A binder to this site on the CRP/FNR family anaerobic regulatory protein of Pseudomonadaceae faced a chemically mixed surface. Its mostly helical segments presented leucine, alanine and tyrosine among arginines and carboxylates, so that covering the nonpolar side chains risked stripping water from the charged ones nearby.

The target sequence was: MSTTIPLRRVAEPHCNECSLVSLCLPTELTDNELIQVDQIITHGRTLQPGDVLFRQGEPALSVFALRSGSLKSVAVTEKGQEQITAFYLPGEMVGLSASEGEEYPVTTTALDTSAVCEVSFARLDNLSSHLPTLRRHFLKLMSREIRDSQQMMLLLSKKTAEQRLATFLLDLSARHRTRGYSATSFRLAMSRHDIADYLGLAVETVSRVLTRFSQADLLVVDGKQIDFNIAPGDFYARVEELF

The starting binder was a 126-residue nanobody: QVQLQESGGGLVQAGGSLRLSCAASERTSNLGVMGWFRQGPGKEREFAAAIRWSDGSTYYADSVKGRFTISRDNDKNTVYLQMNSLKPDDTAVYYCAASRFFWEDLVGDPEWYHYWGQGTQVTVSS

The predicted pose of the binder on its target:
Amino acid sequence: MSTTIPLRRVAEPHCNECSLVSLCLPTELTDNELIQVDQIITHGRTLQPGDVLFRQGEPALSVFALRSGSLKSVAVTEKGQEQITAFYLPGEMVGLSASEGEEYPVTTTALDTSAVCEVSFARLDNLSSHLPTLRRHFLKLMSREIRDSQQMMLLLSKKTAEQRLATFLLDLSARHRTRGYSATSFRLAMSRHDIADYLGLAVETVSRVLTRFSQADLLVVDGKQIDFNIAPGDFYARVEELF
Amino acid sequence: QVQLQESGGGLVQAGGSLRLSCAASERTSNLGVMGWFRQGPGKEREFAAAIRWSDGSTYYADSVKGRFTISRDNDKNTVYLQMNSLKPDDTAVYYCAASRFFWEDLVGDPEWYHYWGQGTQVTVSS
């Protein structure tokens, strides 16, 4: 395993300087409360592509916020079957499916060079007992995780391949817009194989459906680059009309 | 295909009230969100209010918060906008809008709505 690397002091962005703070933390926090939250966060941890943030089965000690890059989470069965459960963009919280005293139910790895903030569950629990706004925020995040999982169940059980892929692309478009990125022109962080795994489709099906969308002039696809030719709000309806 | 029909617009004195209605066509589709946008003279279309269909959560632009109330009637596939304490600045064409999907952080962005009504004029005199 690697040797101990000498510590280097690097200027690290704090929450009051972070462009993503409104995605991670409640906007109602006072400046003093934001300082208290910042004091329990470990900043500046970086990952290279393929690096593991946490492994399925490890004790769950921390929750993370993604500051830059992208991550995926994978659940693995005892027989080695894999299912991608989530992809993460900057500003999103990672590790919410476990709490202190439990194990992580998934392995989370970096798709790109990534930076994360880390907060121990113990420190978060202690602080949130004194900051009701923070506690309510994390309950809202957990509720959102449950709703996303319910929507994924419907997608996998009820939607066609075209509908699944259109839903996936539109969701990424919306998530890019929320982060201040382009909703209509963005680069996929994940491979076709990863998309197929996530959506319960064969890789060949994902490729065929992307080609159909491109031939219908709904998208321009160049490798991982996606460019929408129509407004995001119209995309799904057009897919349903045509396919 | 969802068709939206607004009603209830008209002329009202400042300080008065109006109630707008928007009926969606009978369809088997599940909408994610319905709401209202408005476009005043010489202005761009702006968000007013929306309701998440699944749980009834409501969202308001800051300019109308506390004065406007959005509600729904699930049985009639209809949303209502109760507008109280109206100001001349509320004068606009009000458009009903809907989407099959809901993204909380984008509820105010018209680019994320596919279905639109024809609009109904609201005029608030001083």

All structures were computed, and each substitution's effect was inferred from how the predicted interface was rated rather than from measurement. Residues were numbered sequentially along each chain, not by an antibody scheme.

Initially, CDR3 supplied most of the interface. Binder Phe101, Trp103, Leu106 and Trp112 lay along the target helix bearing Leu170, Ala174 and Arg177, while binder Arg100 and His114 met the target between Asp234 and Glu240. Each candidate was made from, and compared with, the best design so far, termed the parent.

## Candidate 1: positions 30 and 114

Changing Asn30 to Asp and His114 to Ile gave a better predicted binder. Histidine had hydrogen-bonded to target Asp234; isoleucine gave up that bond, stayed against target Ala237 and reached Tyr236. Binder Tyr115 gained a hydrogen bond to target Glu240, although CDR2 loosened from target Arg147. Since position 30 made no stable contact, nonpolar packing at 114 seemed the likelier cause, but the substitutions were not separated. Both were carried forward.

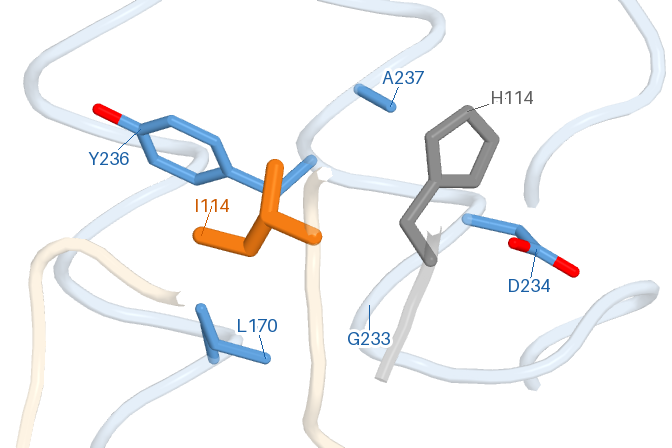
His114 to Ile, with the old side chain in gray, the new in orange, and target residues including Asp234, Tyr236 and Ala237 in blue. Each close-up shows one of several predicted models, with close polar atoms joined by dashes; only those that persist from model to model count as bonds in the text.

## Candidate 2: positions 101 and 114

With Phe101 to Leu and Ile114 to Phe, computed binding went down. Leucine retained the contacts with target Thr167, Leu170 and Tyr236. The ring at 114 met target Gly233 instead of Ala237, and binder Trp112 lost target Arg177 and Ala183, suggesting that the added bulk had displaced the neighbouring loop. The parent was retained.

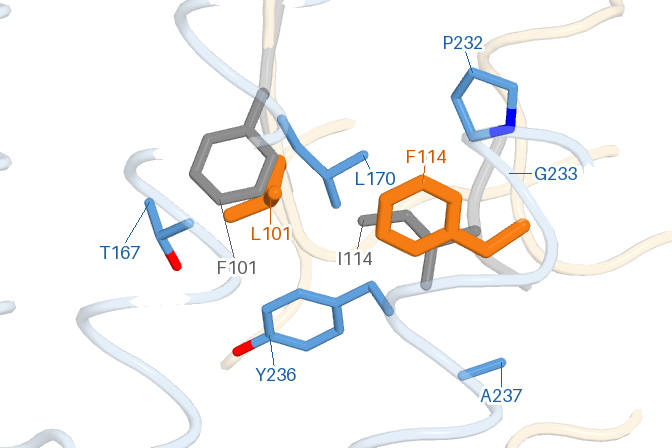
Phe101 to Leu and Ile114 to Phe, beside target Thr167, Leu170, Gly233 and Tyr236.

## Candidate 3: positions 32, 101 and 114

Combining Gly32 to Ala with Phe101 to Leu and Ile114 to Phe produced a predicted loss. Position 32 had no lasting contact before or after. Phe114 now reached target Leu170 but again left Ala237, and binder Glu111 again lost target Ala231. A restored salt bridge from binder Asp55 to target Arg147 evidently did not compensate.

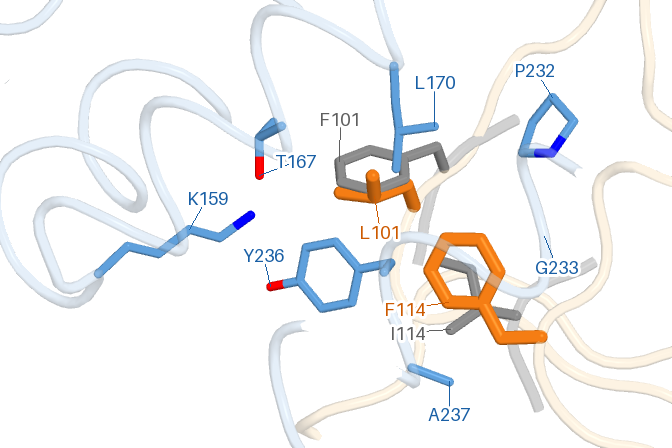
Ile114 to Phe and Phe101 to Leu, with target Leu170, Gly233, Tyr236 and Ala237.

## Candidate 4: positions 28 and 101

The candidate carrying Thr28 to Ser and Phe101 to Leu was predicted to bind far worse. It could not be placed reliably on the target. Thr28 had made no stable contact, and Leu101 had been accommodated in earlier candidates, so the contacts left the size of this loss unexplained.

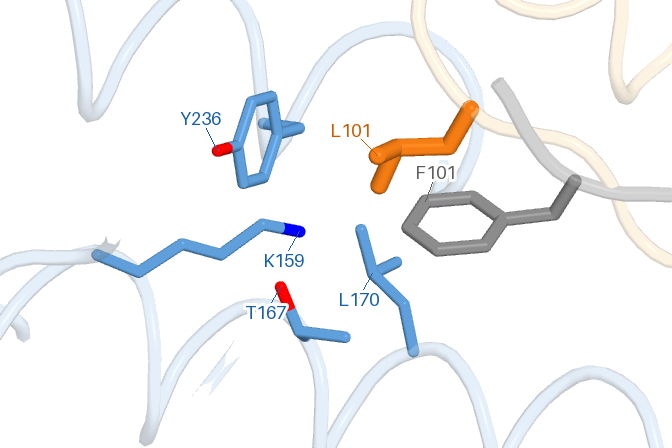
Phe101 to Leu, near target Lys159, Thr167, Leu170 and Tyr236.

## Candidate 5: positions 103, 106 and 111

Trp103 to Ile, Leu106 to Glu and Glu111 to Phe together caused a large predicted loss. The indole had covered target Leu170 and Ala174 and hydrogen-bonded to Asp171; isoleucine, smaller and lacking a side-chain donor, kept only Ala174. Glu106 hydrogen-bonded to target Thr178 but put a charge against Ala174. Phe111 found new packing, yet the backbone hydrogen bond to target Gly233 disappeared. Any of these could have contributed.

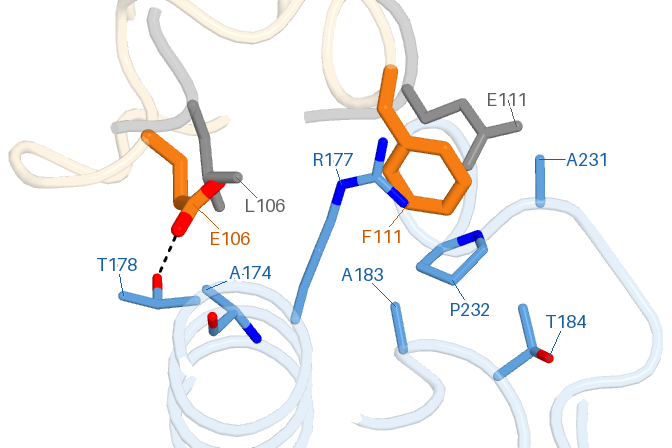
Glu111 to Phe and Leu106 to Glu, with target Ala174, Arg177, Thr178 and Pro232.

## Candidate 6: positions 101, 114 and 115

After Phe101 to Glu, Ile114 to Val and Tyr115 to Leu, computed binding went down sharply, and no credible complex emerged. A carboxylate would plausibly be costly beside target Leu170 and Tyr236, and leucine could not reproduce the tyrosine's side-chain hydrogen bonding near target Glu240. These explanations rested on the parent's structure alone.

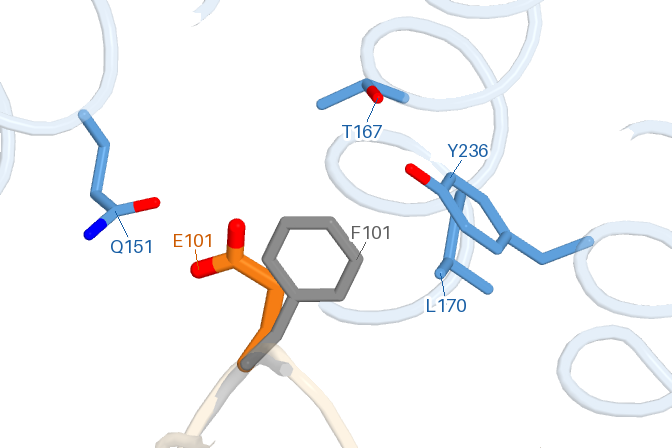
Phe101 to Glu, laid onto the parent's pose beside target Gln151, Thr167, Leu170 and Tyr236.

## Candidate 7: position 112

The single substitution Trp112 to Phe yielded a predicted gain. Both rings contacted the same target residues: Leu170, Ser173, Ala174, Arg177, Ala183 and Pro232. The improvement therefore belonged to this position but was not explained by new partners. The smaller ring may have fitted more easily, with no indole NH to satisfy. This candidate became the parent.

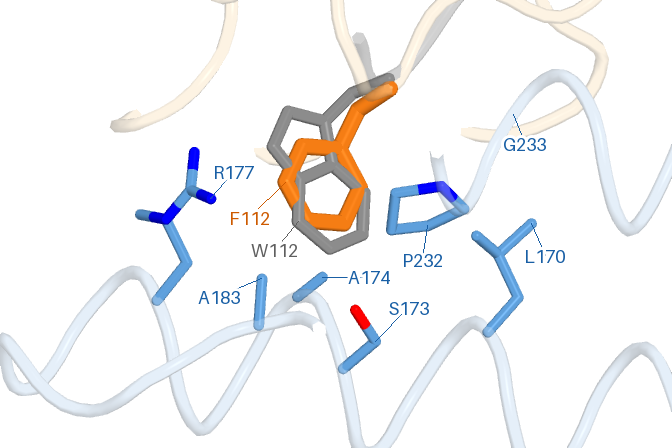
Trp112 to Phe, among target Leu170, Ser173, Ala174, Arg177, Ala183 and Pro232.

## Candidate 8: positions 100 and 115

Arg100 to Lys with Tyr115 to Asp made a much poorer predicted binder. Both original residues had engaged target Glu240, arginine through a salt bridge and tyrosine through a hydrogen bond and packing. Neither replacement held a stable contact, and the binder shifted. Aspartate may have been repelled by Glu240, and keeping a positive charge at 100 did not preserve the arrangement.

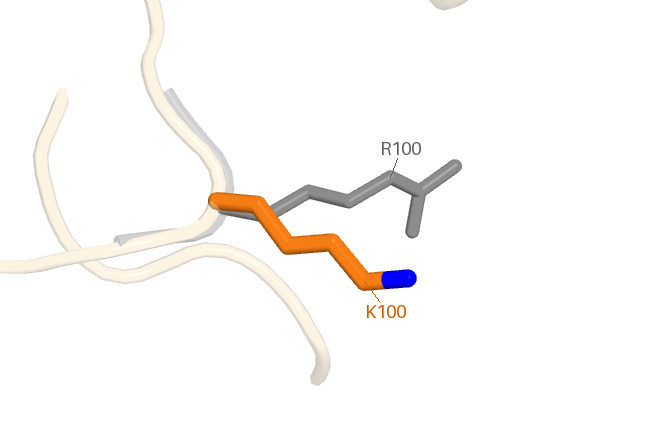
Arg100 to Lys, with the parent laid onto the new pose and no target residue near enough to draw.

## Candidate 9: positions 106 and 114

Changing Leu106 to Thr and Ile114 to Arg led to a large predicted loss. Threonine kept leucine's partners, target Ala174 and Arg177. Arginine formed salt bridges with target Asp234 and Glu241 but left Tyr236, while binder Tyr115 lost its hydrogen bond to target Glu240. Ion pairs carry a desolvation cost, and these may have been a poor exchange for nonpolar packing.

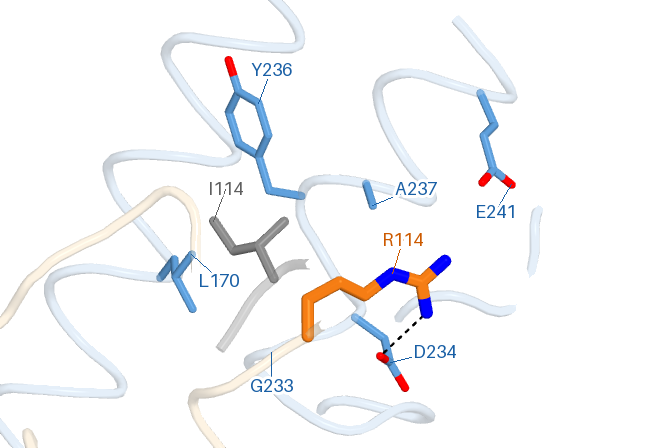
Ile114 to Arg, with target Asp234, Tyr236, Ala237 and Glu241.

## Candidate 10: position 55

With Asp55 to Phe alone, the nanobody was predicted to bind worse. This CDR2 aspartate had only grazed target Arg147, whereas phenylalanine rested against it. The closer contact presumably failed to replace the attraction between opposite charges, which persists at a distance.

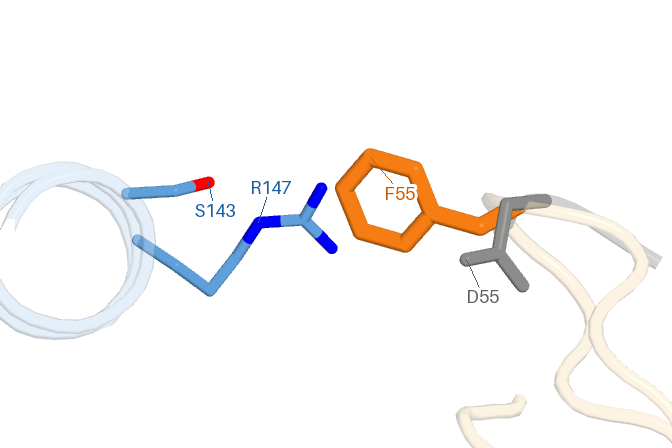
Asp55 to Phe, beside target Ser143 and Arg147.

## Candidate 11: positions 101, 104 and 105

Phe101 to Tyr, Glu104 to Phe and Asp105 to Ser sent computed binding far down. No dependable binding geometry was obtained. The substitutions added a hydroxyl near target Leu170 and Tyr236 and removed carboxylates near target Lys140 and Thr178, but their individual effects could not be resolved.

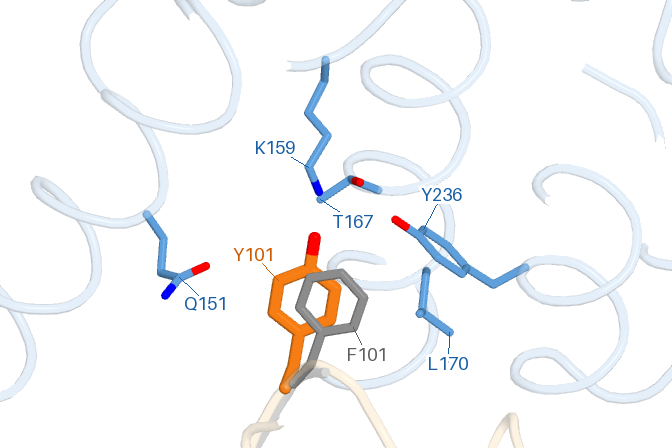
Phe101 to Tyr, laid onto the parent's pose near target Thr167, Leu170 and Tyr236.

## Candidate 12: positions 101, 112 and 114

Phe101 to Leu, together with the reversions Phe112 to Trp and Ile114 to His, gave a poorer predicted binder. Histidine recovered its hydrogen bond to target Asp234, but neither Leu101 nor Trp112 reached target Leu170, and binder Trp103 lost its bond to target Asp171. The result was consistent with the earlier gains involving positions 112 and 114.

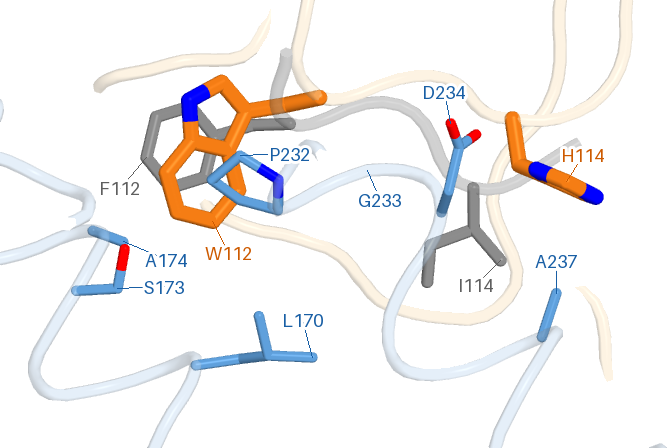
Phe112 to Trp and Ile114 to His, with target Leu170, Ala174, Pro232 and Asp234.

## Candidate 13: positions 53, 100 and 101

With Trp53 to Ser, Arg100 to Val and Phe101 to Leu, computed binding went up. Position 100 exchanged its salt bridge to target Glu240 for packing against Tyr236. Leu101 kept target Thr167 but moved from Leu170 and Tyr236 to Gln151 and Asp171. Because every earlier Leu101 candidate had fared worse, its value appeared to depend on context, with valine perhaps taking over the coverage of Tyr236. Position 53 made no stable contact, though an indirect contribution remained possible. All three substitutions entered the new parent.

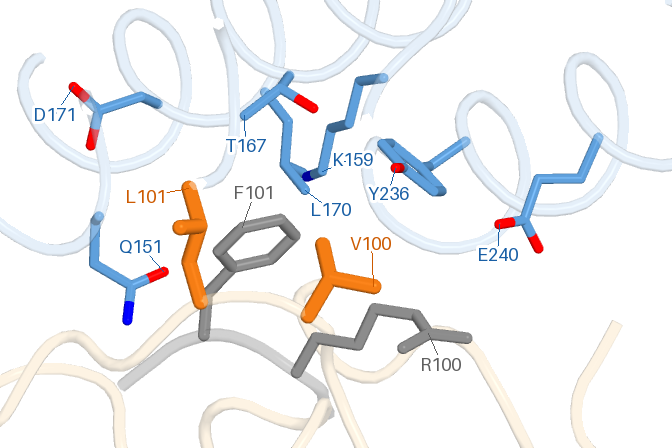
Phe101 to Leu and Arg100 to Val, with target Gln151, Thr167, Asp171, Tyr236 and Glu240.

## Candidate 14: positions 52, 105 and 113

The combination of Arg52 to Tyr, Asp105 to Gly and Tyr113 to Thr was predicted to bind much worse. Tyr52 removed a like-charge approach to target Arg147, but also the packing there. Gly105 scarcely reached target Thr178, position 113 remained marginal, and binder Leu101 lost target Gln151. These modest changes hardly explained so large a loss, although glycine and the removal of a ring may have loosened CDR3. The parent was retained.

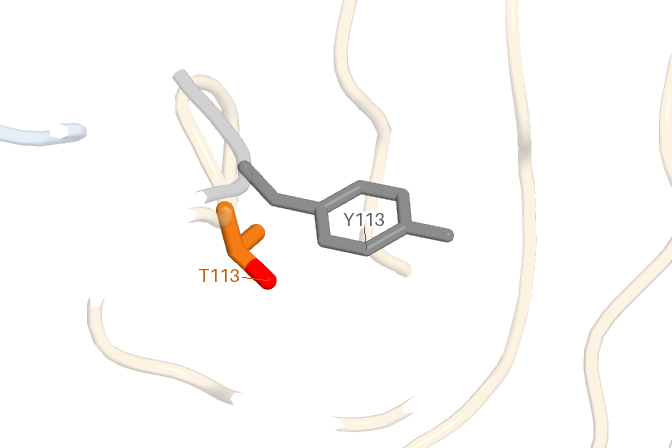
Tyr113 to Thr, with no target residue near enough to draw.

## The resulting design

Candidate 13 was the best overall and a far better predicted binder than the start. It carried Asn30 to Asp, Trp53 to Ser, Arg100 to Val, Phe101 to Leu, Trp112 to Phe and His114 to Ile.

Its sequence was: QVQLQESGGGLVQAGGSLRLSCAASERTSDLGVMGWFRQGPGKEREFAAAIRSSDGSTYYADSVKGRFTISRDNDKNTVYLQMNSLKPDDTAVYYCAASVLFWEDLVGDPEFYIYWGQGTQVTVSS

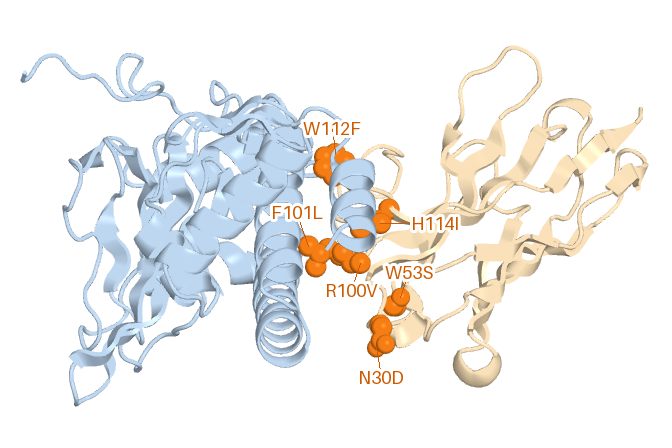
The final complex, with the target in pale blue, the binder in pale orange and side chains differing from the start as orange spheres.

The predictions favored a CDR3 that covered target Leu170, Ala174 and Tyr236 with nonpolar side chains of moderate size. The clearest preference was for phenylalanine over tryptophan at binder position 112. Grouped substitutions supported isoleucine at 114, and leucine at 101 only in company with Val100 and Ser53. The best design also retained Trp103 and Leu106 against the target helix.

Around this core, the favored design kept complementary polar groups: binder Asp55, Glu104, Asp109 and Glu111 paired with target arginines, while binder Trp103, Tyr115 and the Glu111 backbone hydrogen-bonded to target Asp171, Glu240 and Gly233, respectively. The predictions argued against phenylalanine at 55 and, less certainly because other substitutions accompanied them, against phenylalanine or arginine at 114 and carboxylates at 101, 106 or 115.